Researcher: The target is a SET domain-containing protein from Bradyrhizobium.

Target sequence: MLIIETILKPDQFGGIGLFSATRLPKGSLVWIHNPIVDIAVTREQYETLAPTFQALLDKHAYPRDHKVNDGVVEYNADNARFMNHSSHPNTYQDDHCRIFTARDVHPGEELTCDYLSFDPGCDLSWNRELLPNIGAAAA

Starting minibinder: RRTIDEAFREARRIRREGDTRGTLRIMWDGRDAIRAAGLSRSERRRVAERFVEASGLDPRYADALAN

Co-folded model of the target and the binder:
Amino acid sequence: MLIIETILKPDQFGGIGLFSATRLPKGSLVWIHNPIVDIAVTREQYETLAPTFQALLDKHAYPRDHKVNDGVVEYNADNARFMNHSSHPNTYQDDHCRIFTARDVHPGEELTCDYLSFDPGCDLSWNRELLPNIGAAAA
Amino acid sequence: RRTIDEAFREARRIRREGDTRGTLRIMWDGRDAIRAAGLSRSERRRVAERFVEASGLDPRYADALAN
Repeated sequence: MLIIETILKPDQFGGIGLFSATRLPKGSLVWIHNPIVDIAVTREQYETLAPTFQALLDKHAYPRDHKVNDGVVEYNADNARFMNHSSHPNTYQDDHCRIFTARDVHPGEELTCDYLSFDPGCDLSWNRELLPNIGAAAA
Repeated sequence: RRTIDEAFREARRIRREGDTRGTLRIMWDGRDAIRAAGLSRSERRRVAERFVEASGLDPRYADALAN
């Protein structure tokens, strides 16, 4: 789940990128895993969904845990799904499924992450401790 | 020759613009087939990488299918 203001714009390769709307100092939190927004989908669940939503998952889903190969895919219901890969990114992921800026990010600058450095084995148990009311707010 | 960055961005662009219907079913079928094949770890990686390339899956699925 993105926690900062962003804008979708064309990237320089003819696709869509995710751009910061504001200045972000180095070390700013930009994304946190939230199961209300960052939806895990099994094959069994996928087969129960409307064909139009299946098509959306086919287009945008990614492996939730590519190191464990549990067959579960994840879909970002917000604009985080448009964050592009870079081998020289301006963000990094910690071991608690949070994404921070790796340097100062200017307004209008594209947010990027290293897809190959993403750790799907991150520990989400901390999320209940730091954000105890996420599930209650959704109710 | 493209950089890894350009390859990932092109793959995402193609997925957004192309007909991707059924790609997750293809991925899950491929996962089941690869797991059942009795391959060594290195053989599984090679097969997974070629499967992802051939099926148009997100390149991140190569690791997921190889493990």

Modeller: All structures and outcomes here are computed predictions, not experimental measurements.

Researcher: The first round makes the replacement R12L in the binder's helix 1. What happens?

Modeller: It is expected to make little difference, so the starting design remains the incumbent. Arginine hydrogen-bonds to the target's N84, Y115 and R81 backbone, and rests against Y115. Leucine keeps only the packing against Y115, which suggests that those hydrogen bonds add little overall.

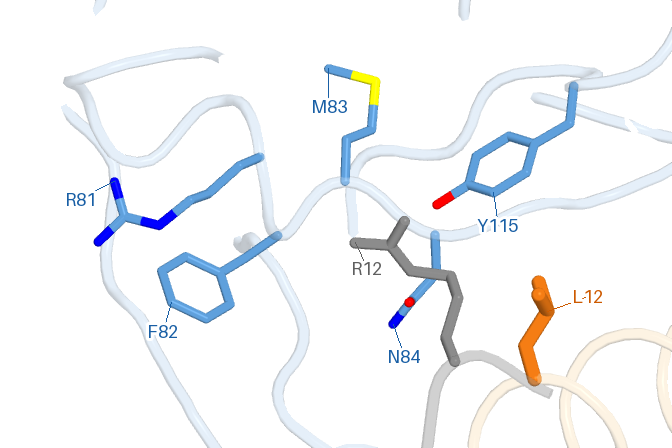
R12L near target R81, N84 and Y115, with the old side chain gray, the new one orange and target residues blue. Dashes in these pictures mark polar contacts in a single prediction; some don't hold up in repeat predictions, and the text doesn't count them.

Researcher: What about R25Y, in the binder's helix 2?

Modeller: That is expected to hurt badly. Arginine lies against target Y46, forms a salt bridge with E47 and hydrogen-bonds to Q54. The tyrosine variant cannot be placed reliably on the target, so its contacts are unknown. A rigid, bulky ring may fit poorly where a flexible side chain can adjust.

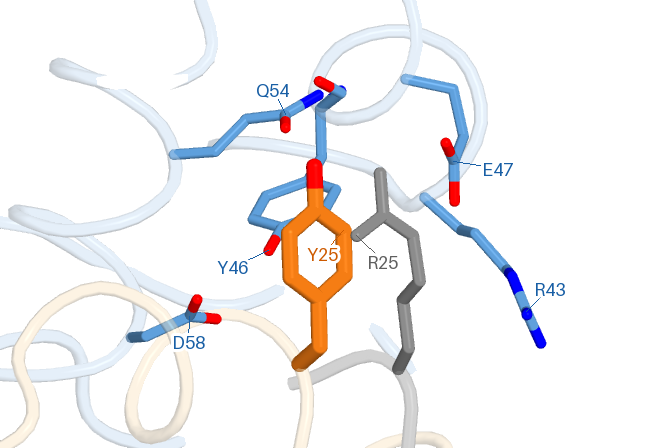
R25Y laid onto the earlier pose, near target Y46, E47 and Q54.

Researcher: And R15V, back in helix 1?

Modeller: It is expected to hurt greatly. Binder R15 only grazes target K59, so the contacts do not explain why the variant has no dependable pose. Valine branches close to the backbone and is less suited to a helix than arginine, so the cost could lie within the binder.

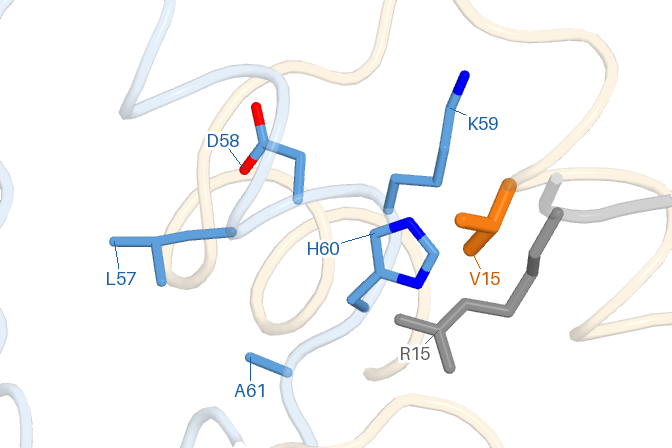
R15V laid onto the earlier pose, near target D58, K59 and H60.

Researcher: How do E6D and R15F in helix 1 fare with N67L at the binder's C-terminus?

Modeller: Together they are expected to hurt severely. In the incumbent, E6 leans on target F13, and N67 hydrogen-bonds to the backbone of target H66 and K67. Aspartate has less reach than glutamate, and leucine's side chain cannot form hydrogen bonds. With R15 also replaced and no clear pose, the blame cannot be assigned.

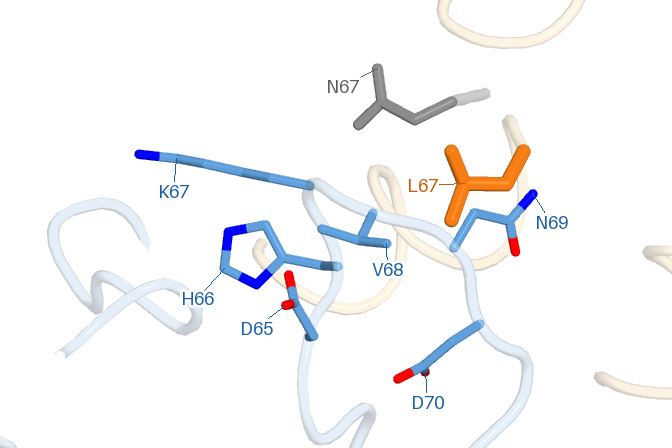
N67L laid onto the earlier pose, near target H66, K67 and N69.

Researcher: This round combines R15Y in helix 1, R31Q in helix 2 and A64V in helix 4. What is the prediction?

Modeller: The set is expected to hurt a great deal. Binder R31 hydrogen-bonds to target N69 and lies along N69, D70 and G71. Binder A64 nestles against target P63 and H66, with its backbone bonding to H66 and N69. Glutamine may fall short of that loop and valine may crowd it, though the variant's placement is uncertain. Losing R15 could also be enough.

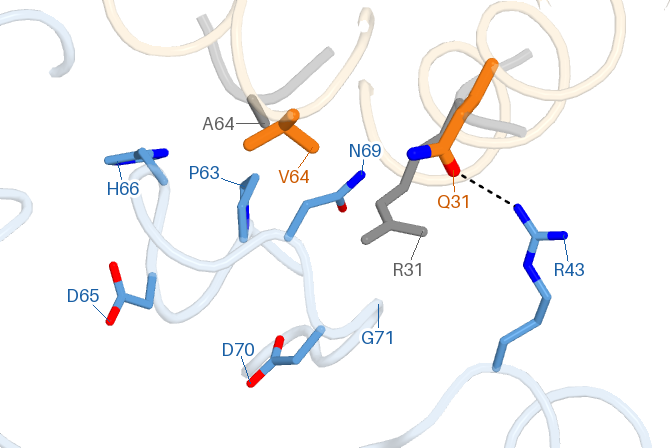
A64V and R31Q beside target P63, H66, N69, D70 and G71.

Researcher: What if helix 2 takes W28S, D29K and R35T?

Modeller: That is expected to hurt heavily, and no trustworthy pose emerges. Binder W28 covers target T42, R43, Y46, G71 and V73 and hydrogen-bonds to the G71 backbone. Serine is far too small to fill that space. Binder D29 pairs with target R43, so lysine would bring like charges together, while binder R35 only brushes target N69. The first two replacements are the likelier causes, but this round does not separate them.

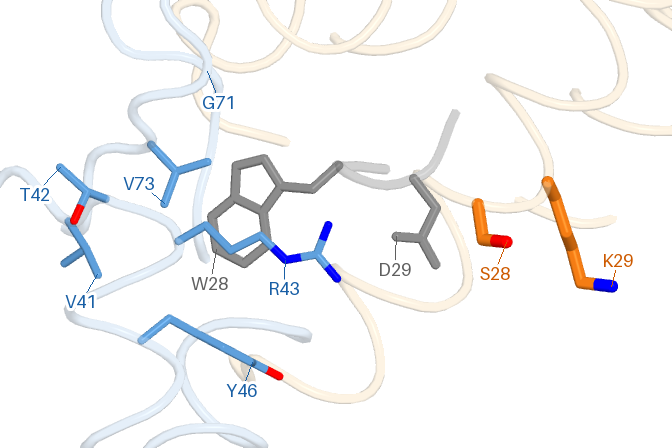
W28S and D29K laid onto the earlier pose, near target R43, Y46, G71 and V73.

Researcher: How about E10R alone, in helix 1?

Modeller: This charge reversal is expected to hurt. Neither residue touches the target steadily, yet binder W28 loses its packing against target G71, and binder A64 loses its backbone hydrogen bond to target N69. The effect seems indirect, perhaps from adding positive charge to a helix already rich in arginine.

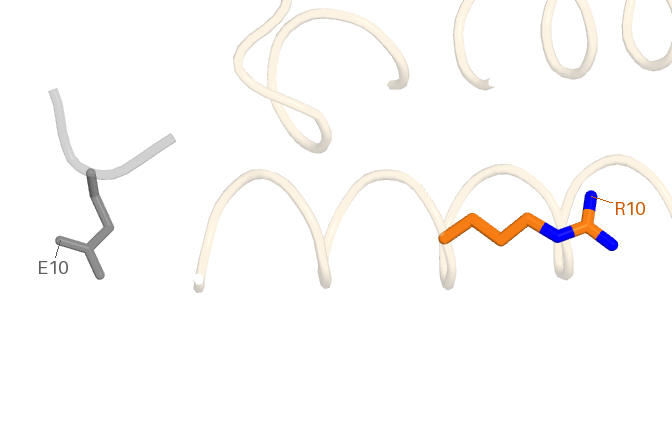
E10R with the old binder laid onto the new pose and no target residue close enough to draw.

Researcher: What comes of D5E and E17R in helix 1, with G22M in the following loop?

Modeller: They are expected to hurt sharply. Binder D5 sits against target S86 and S87 and hydrogen-bonds to S87, whereas binder E17 hardly reaches target G14. The backbone of binder G22 hydrogen-bonds to target D58. Glycine allows turns that other residues strain to make, so methionine might distort this one. With combined replacements and no settled pose, that remains a guess.

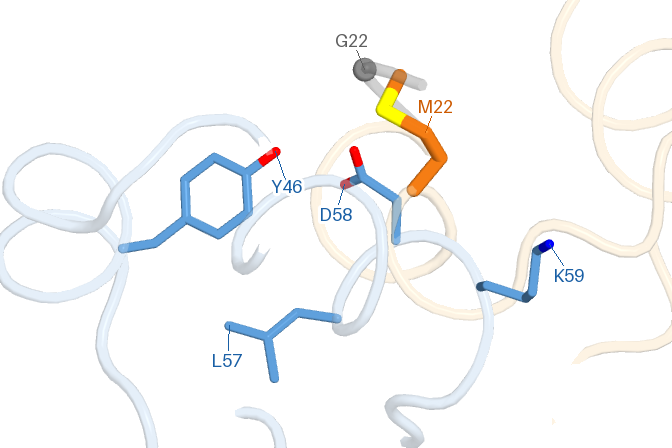
G22M laid onto the earlier pose, near target L57, D58 and K59.

Researcher: And T20V and R21E in that binder loop, together with A64Q?

Modeller: This combination is expected to hurt badly, leaving the starting design as the incumbent. Binder T20 and R21 make only glancing contact around target D58. Glutamate could repel that aspartate, and glutamine may be too large for alanine's place against target P63 and H66. The variant has no reliable pose to support either idea.

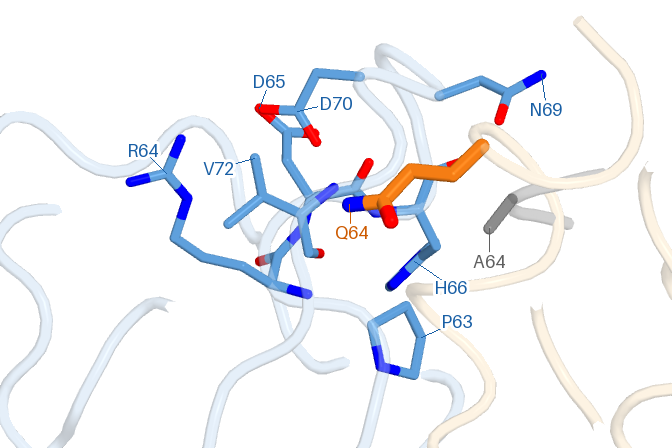
A64Q laid onto the earlier pose, near target P63, H66 and N69.

Researcher: What about T20P in the loop, R25T in helix 2 and A62V in helix 4?

Modeller: These are expected to help, and all three carry forward in a new incumbent. Binder P20 just brushes target D58, and position 62 has no steady contact before or after. Binder T25 gives up arginine's bonds to target E47 and Q54 and only skims R43 and Y46.

The pose shifts. Binder T23 now packs against target D58, and binder N67 gains a backbone hydrogen bond to target N69. Binder W28, R60 and D63 lose their packing against target G71, Y62 and H66, respectively. Proline may stiffen the loop, but no single replacement can be credited. The salt bridge to E47 appears dispensable here, so the trouble with R25Y may have been tyrosine's shape.

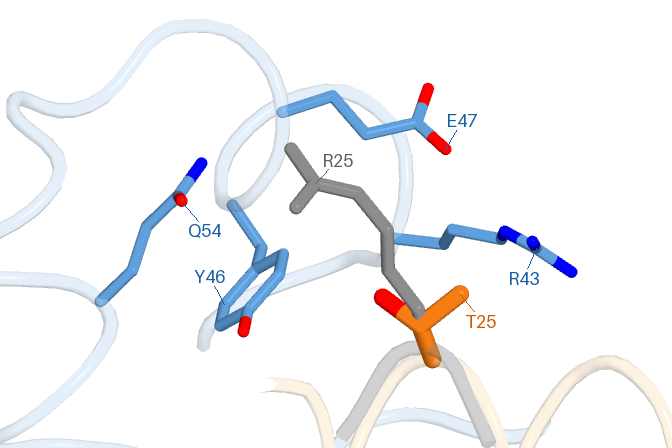
R25T beside target R43, Y46, E47 and Q54.

Researcher: On that incumbent, what do L24P and D32E in helix 2 do with Y61F in helix 4?

Modeller: They are expected to hurt severely, with no convincing placement. Binder L24 fits against target Y46, L57, D58 and V73, and its backbone hydrogen-bonds to D58. Proline lacks the backbone NH to donate such a bond. Phenylalanine removes the hydroxyl with which binder Y61 bonds to the backbone of target A61. D32E keeps the charge that pairs with target R43 but lengthens the side chain. Any of these could contribute.

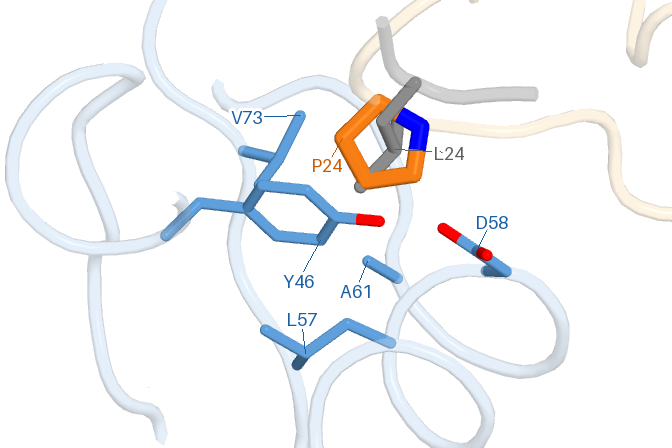
L24P beside target Y46, L57, D58 and V73.

Researcher: How do R21M in the loop, M27E in helix 2 and R60K in helix 4 fare?

Modeller: As a group they are expected to hurt greatly. Binder R21 and M27 lightly touch target D58 and V73, respectively, while binder R60 rests on target P63 and Y115. Glutamate may put a charge in nonpolar surroundings, and lysine lacks arginine's flat end for packing. The variant's pose is unresolved, and so is the cause.

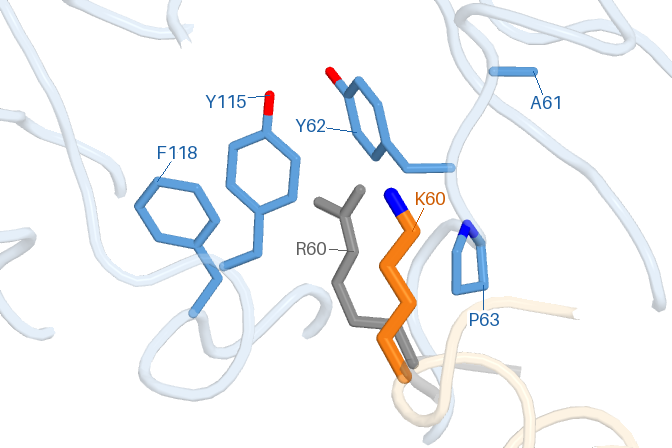
R60K laid onto the earlier pose, near target P63, Y115 and F118.

Researcher: What does Y61A do by itself?

Modeller: It is expected to hurt a great deal. The binder's tyrosine packs against target Y62, P63 and V73 and hydrogen-bonds to the A61 backbone. Alanine has neither ring nor hydroxyl, and the variant finds no dependable pose. This points to tyrosine as an anchor, without showing which of its features matters more.

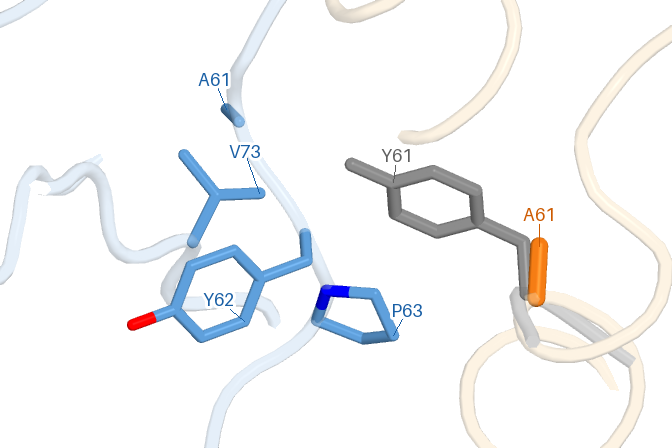
Y61A laid onto the earlier pose, near target A61, Y62, P63 and V73.

Researcher: And D63L, further along helix 4?

Modeller: That replacement is expected to hurt. Aspartate only grazes target H66 and N69, whereas leucine packs against target P120. Binder R31 and R35 gain salt bridges to target D70, and the binder's own D58 meets target Y115. However, R31 loses its hydrogen bonds and packing with target N69. The new contacts apparently do not make up for that hold on the loop.

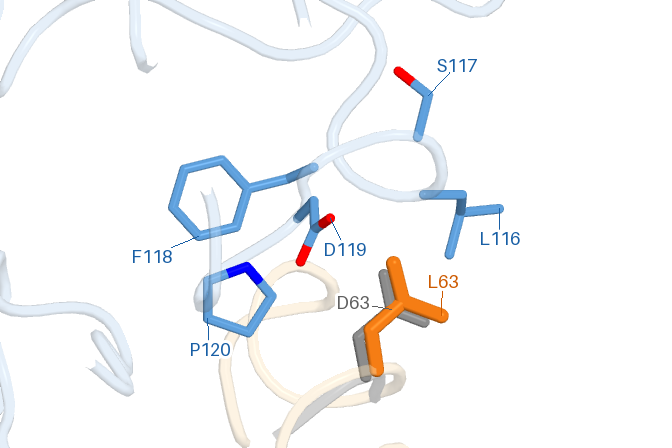
D63L with the old binder laid onto the new pose, near target F118, D119 and P120.

Researcher: What happens with R31V and D32F in helix 2, plus D63F?

Modeller: This round is expected to hurt heavily, and the binder's position becomes uncertain. Valine's side chain cannot reproduce the hydrogen bonds from binder R31 to target N69, nor can phenylalanine replace the salt bridge from binder D32 to target R43. Binder D63 has little contact to lose. These polar parts of the target probably suit hydrophobic partners poorly, though no replacement is isolated.

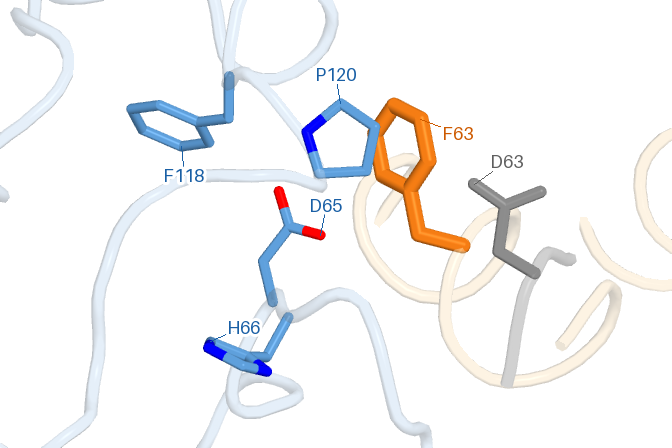
D63F beside target D65, H66, F118 and P120.

Researcher: How about W28D alone?

Modeller: It is expected to hurt badly. The binder's tryptophan spreads across target T42, R43, Y46 and V73 and hydrogen-bonds to the G71 backbone. Aspartate could in principle pair with R43, yet no reliable pose results. The site seems to need the broad ring much more than another negative charge.

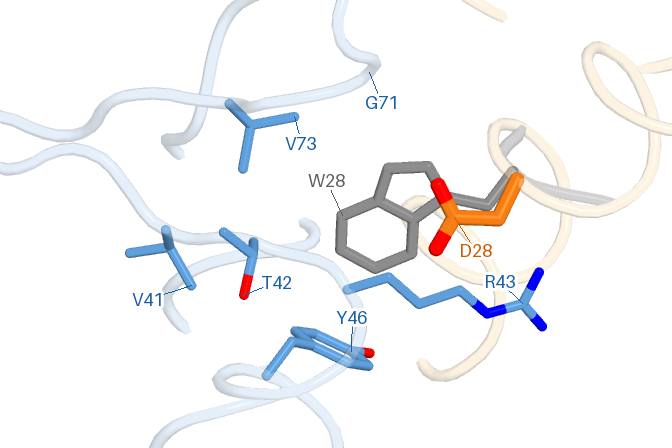
W28D laid onto the earlier pose, near target T42, R43, Y46 and V73.

Researcher: What is predicted for L24V, near the start of helix 2?

Modeller: It is expected to hurt sharply, and the variant cannot be placed with confidence. Valine is still hydrophobic, but it is shorter and branches nearer the backbone. It probably cannot reach into the patch formed by target Y46, L57 and V73 as leucine does. The same shortfall could apply to proline in the earlier round.

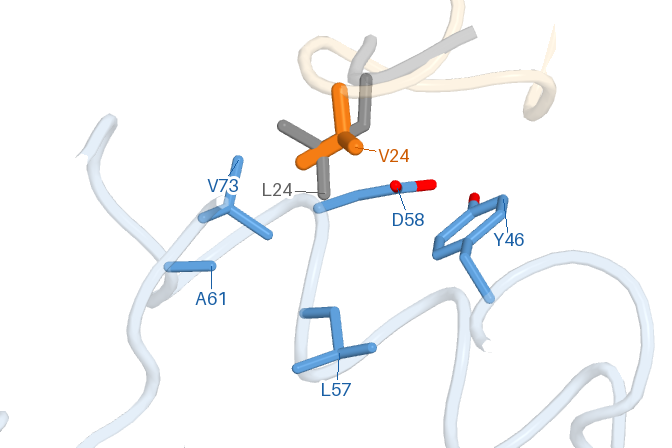
L24V beside target Y46, L57, D58 and V73.

Researcher: And I14L, in helix 1?

Modeller: This is expected to help, and the variant becomes the incumbent. Neither side chain has steady contact with the target, and binder R31 loses its packing against target N69, so the contacts do not explain the gain. Leucine generally favors helices more than isoleucine does and may settle the binder's own fold.

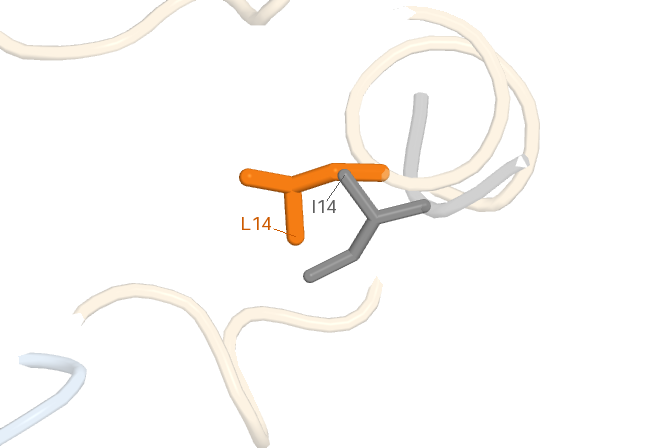
I14L, with no target residue close enough to draw.

Researcher: What does N67T do at the binder's C-terminus?

Modeller: It is expected to be roughly neutral, so the incumbent keeps N67. Asparagine rests against target N69, while threonine makes no lasting contact, and binder R31 also loses its packing against target G71. These contacts seem to contribute little.

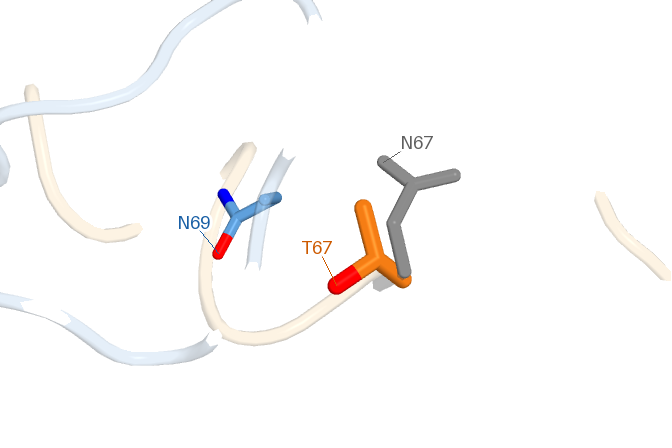
N67T beside target N69.

Researcher: Which design comes out best overall?

Modeller: The one carrying I14L, T20P, R25T and A62V. Together these are expected to help greatly relative to the start, and the interface is predicted with confidence.

Final sequence: RRTIDEAFREARRLRREGDPRGTLTIMWDGRDAIRAAGLSRSERRRVAERFVEASGLDPRYVDALAN

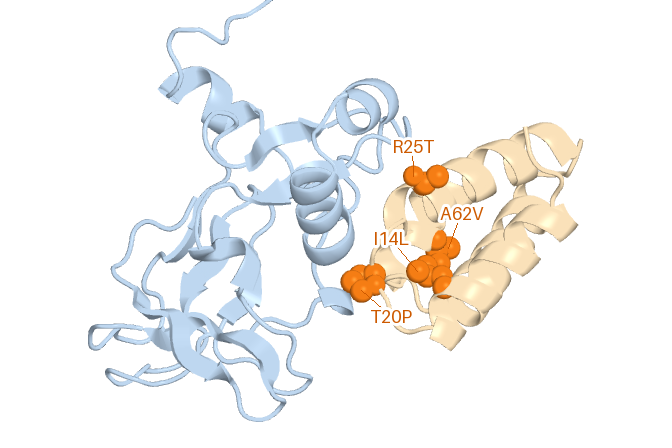
The whole final complex, with the target pale blue, the binder pale orange and side chains that differ from the start as orange spheres.

Researcher: What does this target want from a binder?

Modeller: The predictions favor an interface carried by helices 2 and 4, with binder L24, W28 and Y61 gathered around target V73. Position 24 calls for leucine's reach toward target Y46 and L57. Positions 28 and 61 call for large aromatics that also hydrogen-bond to the target's backbone.

Around them, the favored design sets acidic D29 and D32 against target R43, R31 along the target's N69 loop, and the G22 and L24 backbone against target D58. Binder P59 meets target L116, and binder R60 lies on target P63, Y115 and F118.

The predictions disfavor shrinking the anchors, making the polar rim hydrophobic, or placing tyrosine at binder position 25, where threonine is accepted. They also favor E10, L14 and R15 in the binder over the alternatives tried, so positions with little or no target contact still deserve care.